The target is an RTX toxin-activating lysine-acyltransferase from Methylobacteriaceae.

Target sequence: MSDHASPHAVPDGSEKTIATVFGEIVWLMSRSSAHRSIPVGDLEHLVMAPILLRQIRVFYDGDQPAAAVLYARVSEAVAARLEAGATTAELSLDDWHSGDTVRVMQVIAPLGGAEIYAHETLAVLGDAPAPH

Starting minibinder sequence: MTYEELLEALIDFERAFARFERQFERWAKSGKATEENFKNFEELKEVKDIIVRIMERRLEELENQ

In silico complex, binder last:
């Protein structure tokens, strides 16, 4: 018997298309002062990997996207690199999907509350918030 | 946005996607990519093509000012 069964056991059969997800993320970035000026050349390491892997959680206010959390599933080695200061530009696609440890990589929250969205994402995925 | 700024952005975007595409191809050849990952990549490629077309059209508009 294994306790390490994926916390993603509940399928989301109504997954949005990649185009919809990309559009919602870009929309949220355009409404965020922290993300609005990011060069398009940086999209490779910021959004393309998590979009491809569907390692994204979008939060809604009614029918409109309100925030998005982009996360990686990393090995212990990659987690250590991130703790040592590795940037997202230094992560390969392999790194983004290297293990079972969830790490929040970007929170796009134009109206604030980024910590809350990150916490809820970690809770849904079965990971505890970072140790206090 | 100036013509030069948009051209630089287009070049940066195309290079970024090309790097991601090469990375995905290596990843797929190593047997790590799932069927869903291939489907998602094809959809992402379609999105990239649309963005490139929009930027190229805007460059043409700026050139003709």

All structures and effects on binding described here are computed, not measured, and may be mistaken.

Round 1 tries F13E in the first helix of the starting design, our initial reference. The binder's F13 rests against the target's V40, L43 and M48. Computed binding stays about level, and the reference is unchanged. The glutamate gives up those nonpolar contacts and lies near the like charge of the target's E44, while the binder's Q23 stops resting on target L93. These apparent costs do not show in the outcome, which suggests that F13 contributes less than its contacts imply.

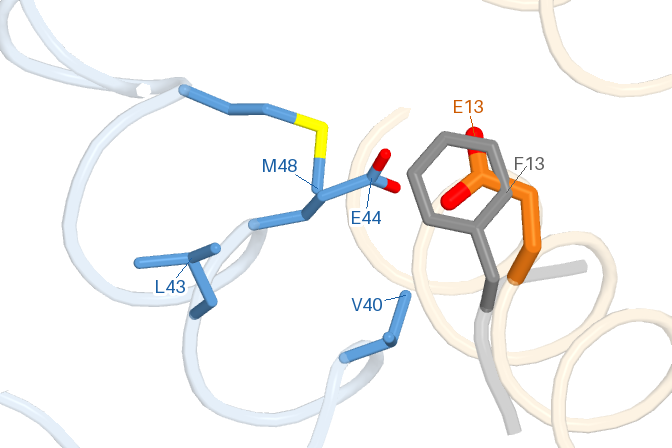
F13E beside the target's V40, L43, E44 and M48, with the old side chain in gray, the new one in orange and target residues in blue. Each close-up shows one of several predicted models, with close polar atoms joined by dashes; the description keeps to bonds found in a majority of the models.

Round 2 combines N40T and L44P in the second helix. The binder's N40 touches the target's I18 and L52 and hydrogen-bonds to the L52 backbone, while its L44 lies against target I18 and M48. The pair is predicted to impair binding and is dropped. The variant cannot be placed reliably on the target. Proline tends to disrupt helices, and threonine may be unable to make the asparagine's hydrogen bond, but their effects cannot be separated.

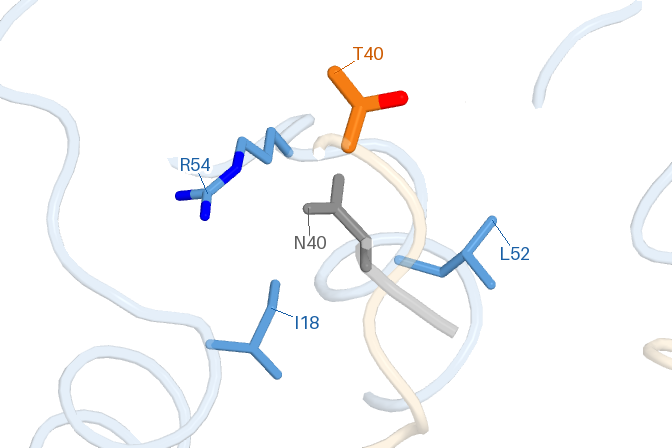
N40T, with the variant overlaid on the earlier design's pose, near the target's I18, L52 and R54.

Round 3 makes the swap F41V, also in the second helix, where the binder's phenylalanine leans on the target's L52. The result is a poorer predicted binder, so F41 stays. Again the binding pose is uncertain. Valine is smaller and less suited to a helix, so it may both cover L52 less well and loosen the binder's own structure.

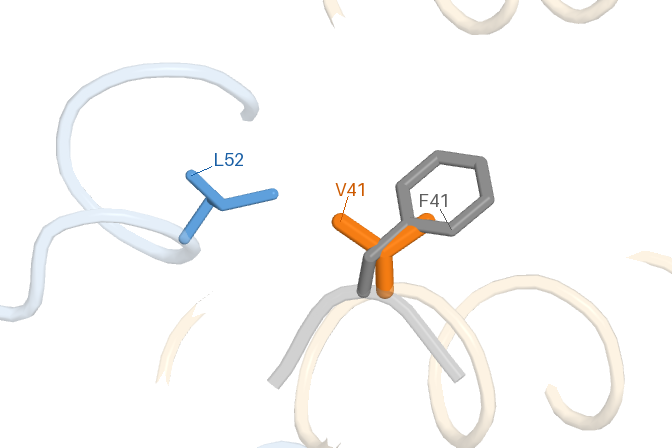
F41V, with the variant superimposed on the earlier design's pose, next to the target's L52.

Round 4 tests Q23K in the first helix. The binder's Q23 contacts the target's S92 and L93 and hydrogen-bonds to the L93 backbone. Computed binding goes up sharply, and this variant becomes the reference. The lysine still touches L93, but now forms a salt bridge with target E44 and a hydrogen bond to the backbone of target L91. The likely advantage is a long, positively charged side chain that can serve both an acidic group and a nearby backbone oxygen.

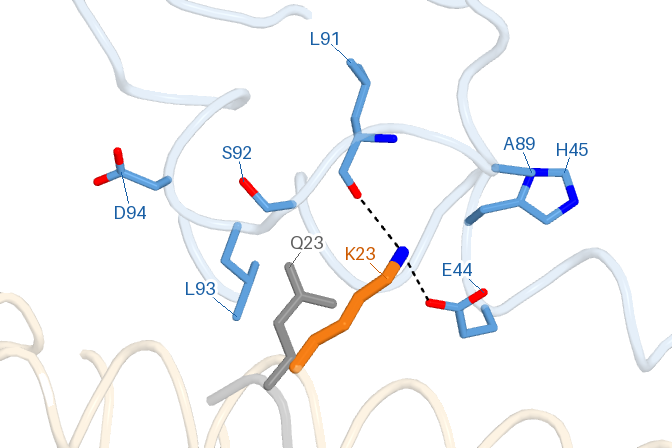
Q23K among the target's E44, H45, A89, L91, S92, L93 and D94.

Round 5 pairs F17H with F24L in the first helix. The binder's F17 sits against the target's M48, and its F24 against target L52 and L93. Together the swaps are predicted to destabilize the complex severely, and neither is kept. No dependable pose emerges. Making one ring more polar and replacing the other with a smaller side chain probably weakens the cover over this hydrophobic patch, though the round cannot say which matters more.

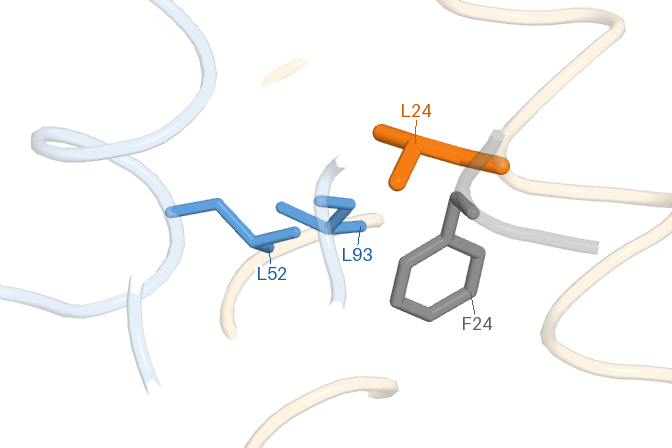
F24L alongside the target's L52 and L93.

Round 6 tries V47I in the second helix, where the binder's valine meets the target's A19 and F22. This swap is predicted to impair binding and is set aside. Isoleucine keeps those contacts and also reaches target I18, so the contacts do not explain the decline. Touching more of the target is not necessarily a gain.

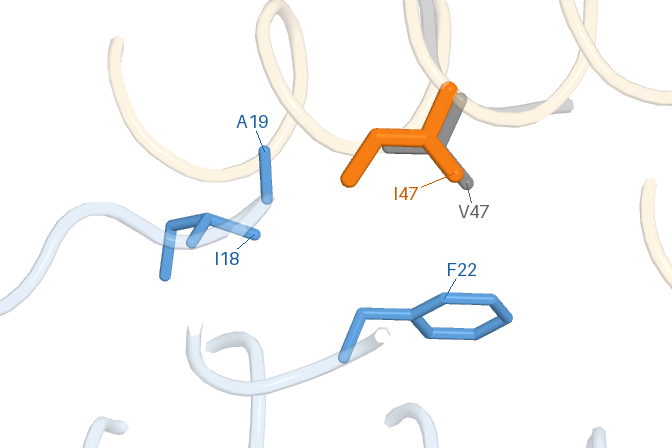
V47I with the target's I18, A19 and F22.

Round 7 introduces F17E alone, replacing the binder ring that lies on the target's M48. Predicted binding is essentially unaffected, and the reference keeps F17. The glutamate makes no lasting contact with the target, but the binder's K48 now rests against M48 and may compensate. Since this ring can be spared, suspicion for round 5 shifts toward F24L, although histidine at position 17 has not been tested alone.

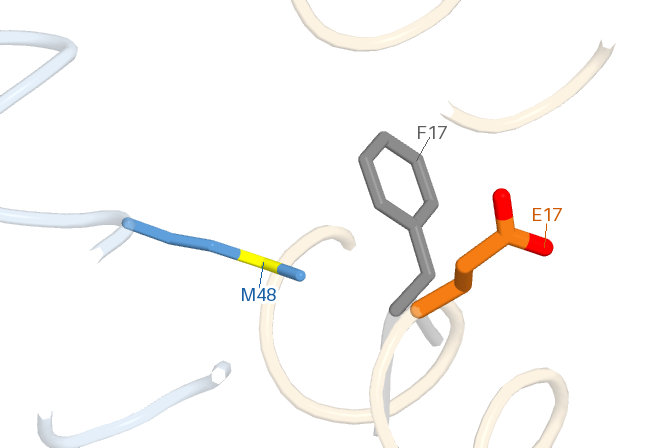
F17E near the target's M48.

Round 8 turns to D12L in the first helix. The binder's aspartate only grazes the target's V40 and G41. The variant is neither a better nor a poorer predicted binder and is not adopted. Leucine makes the same glancing contact, probably too far out on the rim for its hydrophobic surface to be buried.

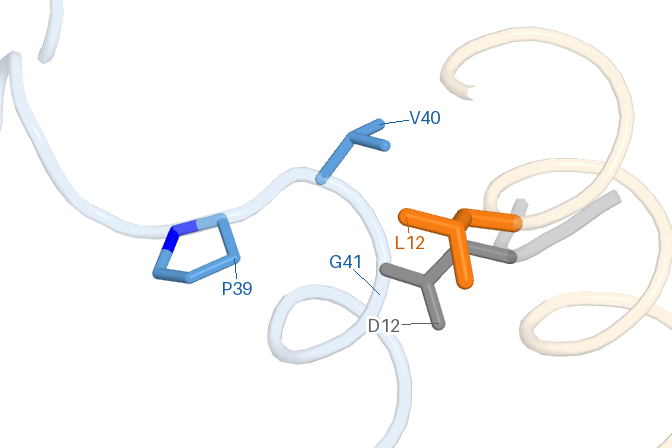
D12L close to the target's P39, V40 and G41.

Round 9 makes the swap W27F, toward the end of the first helix. In the reference, the binder's tryptophan lies against the target's L53, L93 and H97. The change is predicted to improve binding and is carried forward. Phenylalanine contacts target L93, D94 and H97. The smaller ring may settle more comfortably here while still offering a broad aromatic face, though the contacts alone give no clear reason.

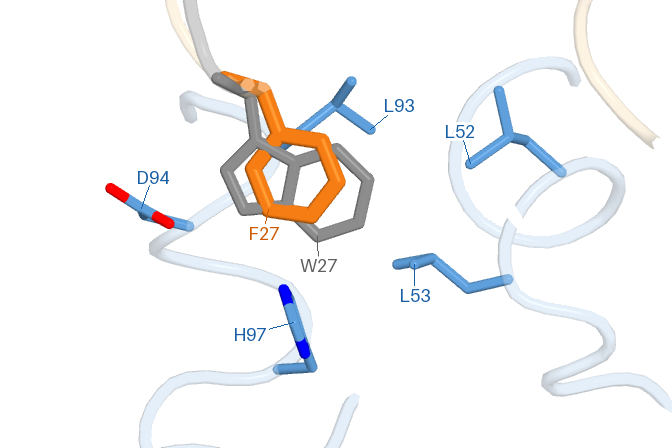
W27F amid the target's L52, L53, L93, D94 and H97.

Round 10 brings together A16G in the first helix and I51M in the second. The binder's A16 touches the target's G41, and its I51 touches target F22. The combination is predicted to stabilize the complex, and both swaps enter the reference. Glycine only brushes target G41 and E44, while methionine keeps the contact with F22. Elsewhere, the binder's F13 and L44 gain contact with target M48, its F20 loses contact with L93, and its R19 and K23 no longer press against E44. Removing a methyl group may let the helix reseat, or flexible methionine may fit the F22 ring better, but neither swap can be credited alone.

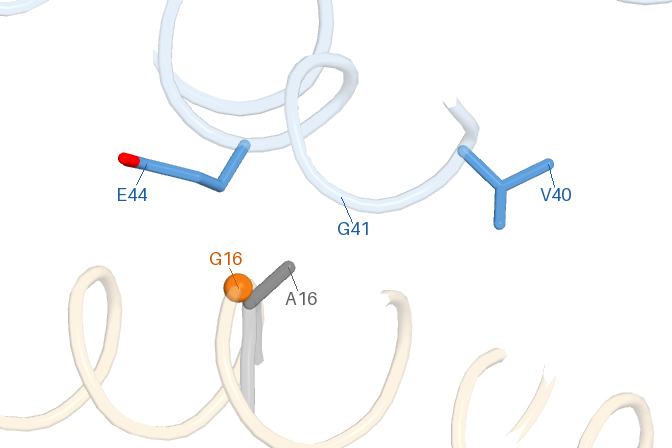
A16G facing the target's V40, G41 and E44.

Round 11 tests F13L, with the binder's phenylalanine now resting on the target's V40 and M48. Computed binding hardly moves, and F13 is retained. Leucine loses M48 and only skims target V40 and G41. As with glutamate in round 1, the ring appears dispensable.

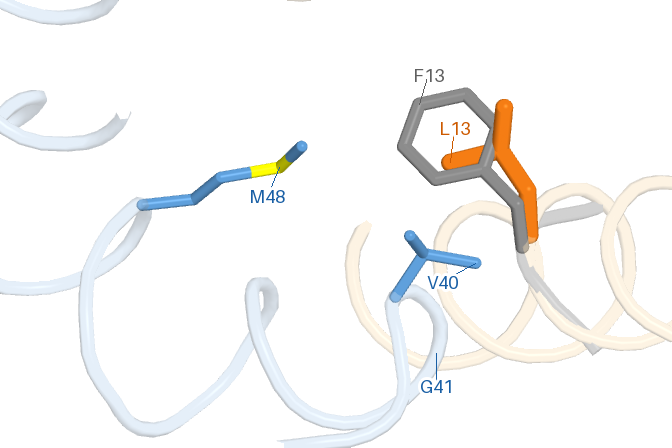
F13L beside the target's V40, G41 and M48.

Round 12 repeats V47I on the updated reference, whose V47 still contacts the target's A19 and F22. This time predicted binding holds roughly steady, and the swap is not taken up. Isoleucine again adds target I18 without any benefit. The difference from round 6 suggests that a swap's effect can depend on the rest of the binder, here perhaps on M51 one helical turn away.

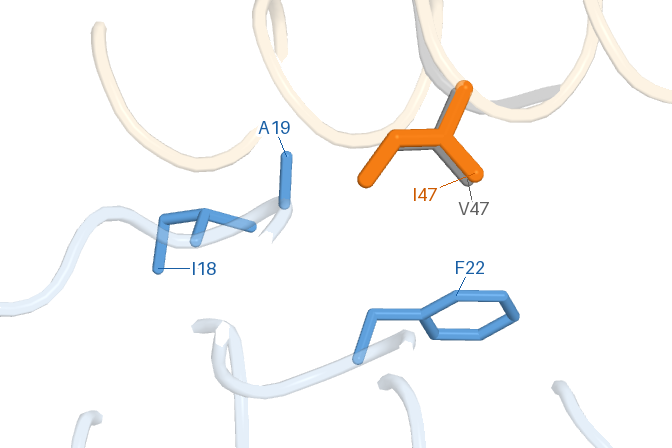
V47I next to the target's I18, A19 and F22.

Round 13 joins A9E, in the first helix, to V47I. The binder's A9 just reaches the target's V40, and its V47 sits on target A19 and F22. Computed binding goes down, so both swaps are discarded. Glutamate still only grazes V40, and isoleucine once more adds I18. The binder's K23 gains hydrogen bonds to the backbone of target A89 and L91, while its F13 loses target M48. Because V47I alone is neutral on this reference, A9E or its combination with V47I is the likely cause, perhaps because a charge suits the nonpolar V40 poorly.

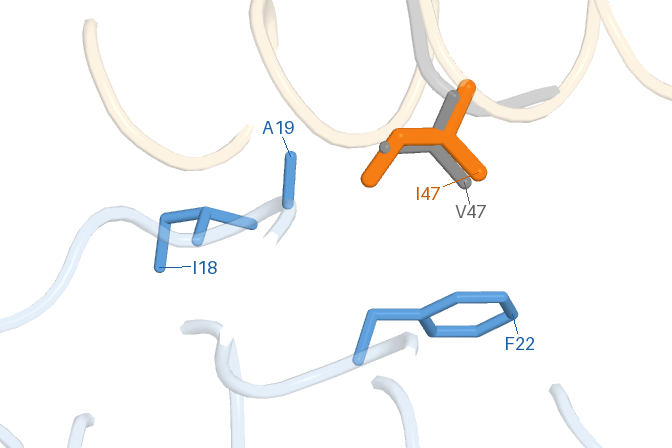
V47I against the target's I18, A19 and F22.

Round 14 reverses a charge in the first helix with E14K. The binder's E14 has no persistent contact with the target. The predicted stability of the complex is much the same, and the reference stands. Lysine finds no partner on the target either, which probably explains the indifference.

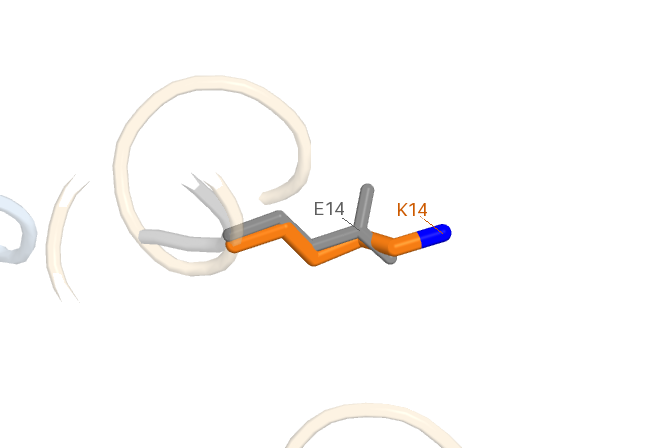
E14K, with no target residue close enough to be drawn.

Round 15 makes the opposite reversal next door, R15E, at another binder residue that does not steadily touch the target. There is no appreciable change in computed binding, and R15 remains. The glutamate also stays clear of the target, so charge seems to matter little this far from a partner.

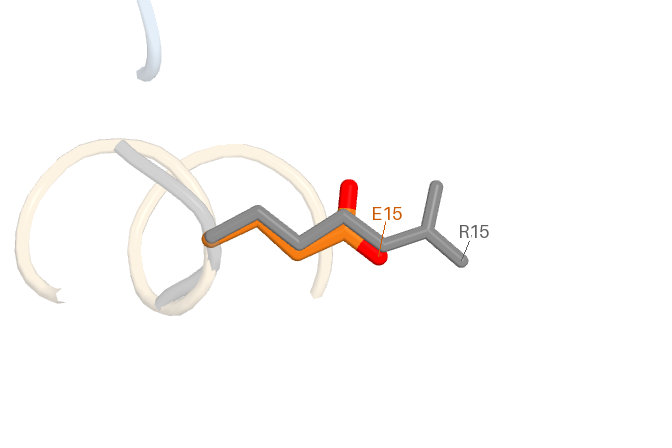
R15E, with no target residue near enough to show.

Round 16 tries F27L. In the current reference, the binder's F27 contacts the target's L53, L93 and D94. The variant is a far poorer predicted binder and is rejected. Leucine keeps L93 and D94 but loses L53. The binder's F20 also trades target A49 for L93, and its K23 gains a hydrogen bond to the target's L91 backbone. Losing L53 cannot be the whole explanation, since phenylalanine lacks that contact in round 9 too. Taken together, the variants suggest that the site prefers a flat aromatic ring of moderate size.

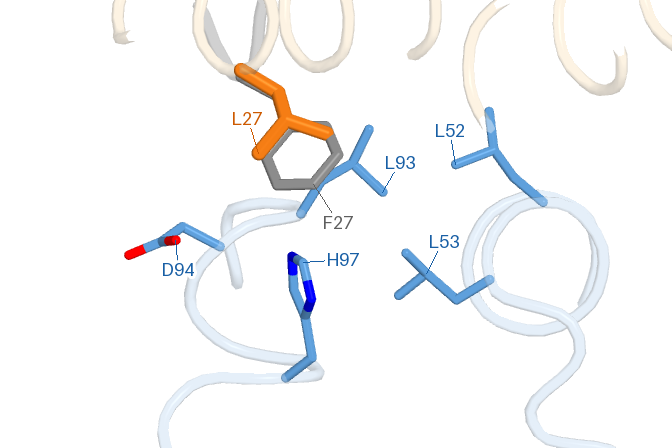
F27L among the target's L52, L53, L93, D94 and H97.

The best design overall is the reference from round 10, carrying A16G, Q23K, W27F and I51M. It is a far better predicted binder than the starting design, and its interface is modelled with confidence.

Final sequence: MTYEELLEALIDFERGFARFERKFERFAKSGKATEENFKNFEELKEVKDIMVRIMERRLEELENQ

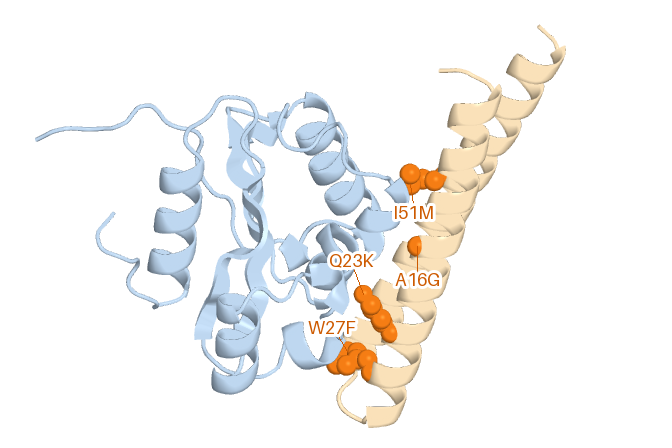
The whole final complex, with the target in pale blue, the binder in pale orange and the side chains that differ from the start as orange spheres.

For this target, the predictions favor a binder that covers the hydrophobic patch around M48, L52, L53 and L93 with aromatic rings. The binder's F20, F24, F27 and F41 do this, with phenylalanine preferred to both tryptophan and leucine at position 27, and to valine at 41. F20 is never varied, and F24 only as part of a pair. Beside the patch, the clearest predicted gain comes from lysine at binder position 23, which joins the binder's R19 in pairing with target E44.

Along the second helix, the models favor keeping N40, with its hydrogen bond to the target's L52 backbone, and nonpolar L44 against target I18, M48 and L52. Target F22 is met by binder V47, where isoleucine brings no gain, and by M51, which is favored in combination with G16. Binder positions 12 to 15 and 17 tolerate the single swaps tried but gain nothing from them. The predictions argue against shrinking the rings at 27 and 41, and against the pairs F17H with F24L, A9E with V47I, and N40T with L44P, which puts a proline inside a contacting helix.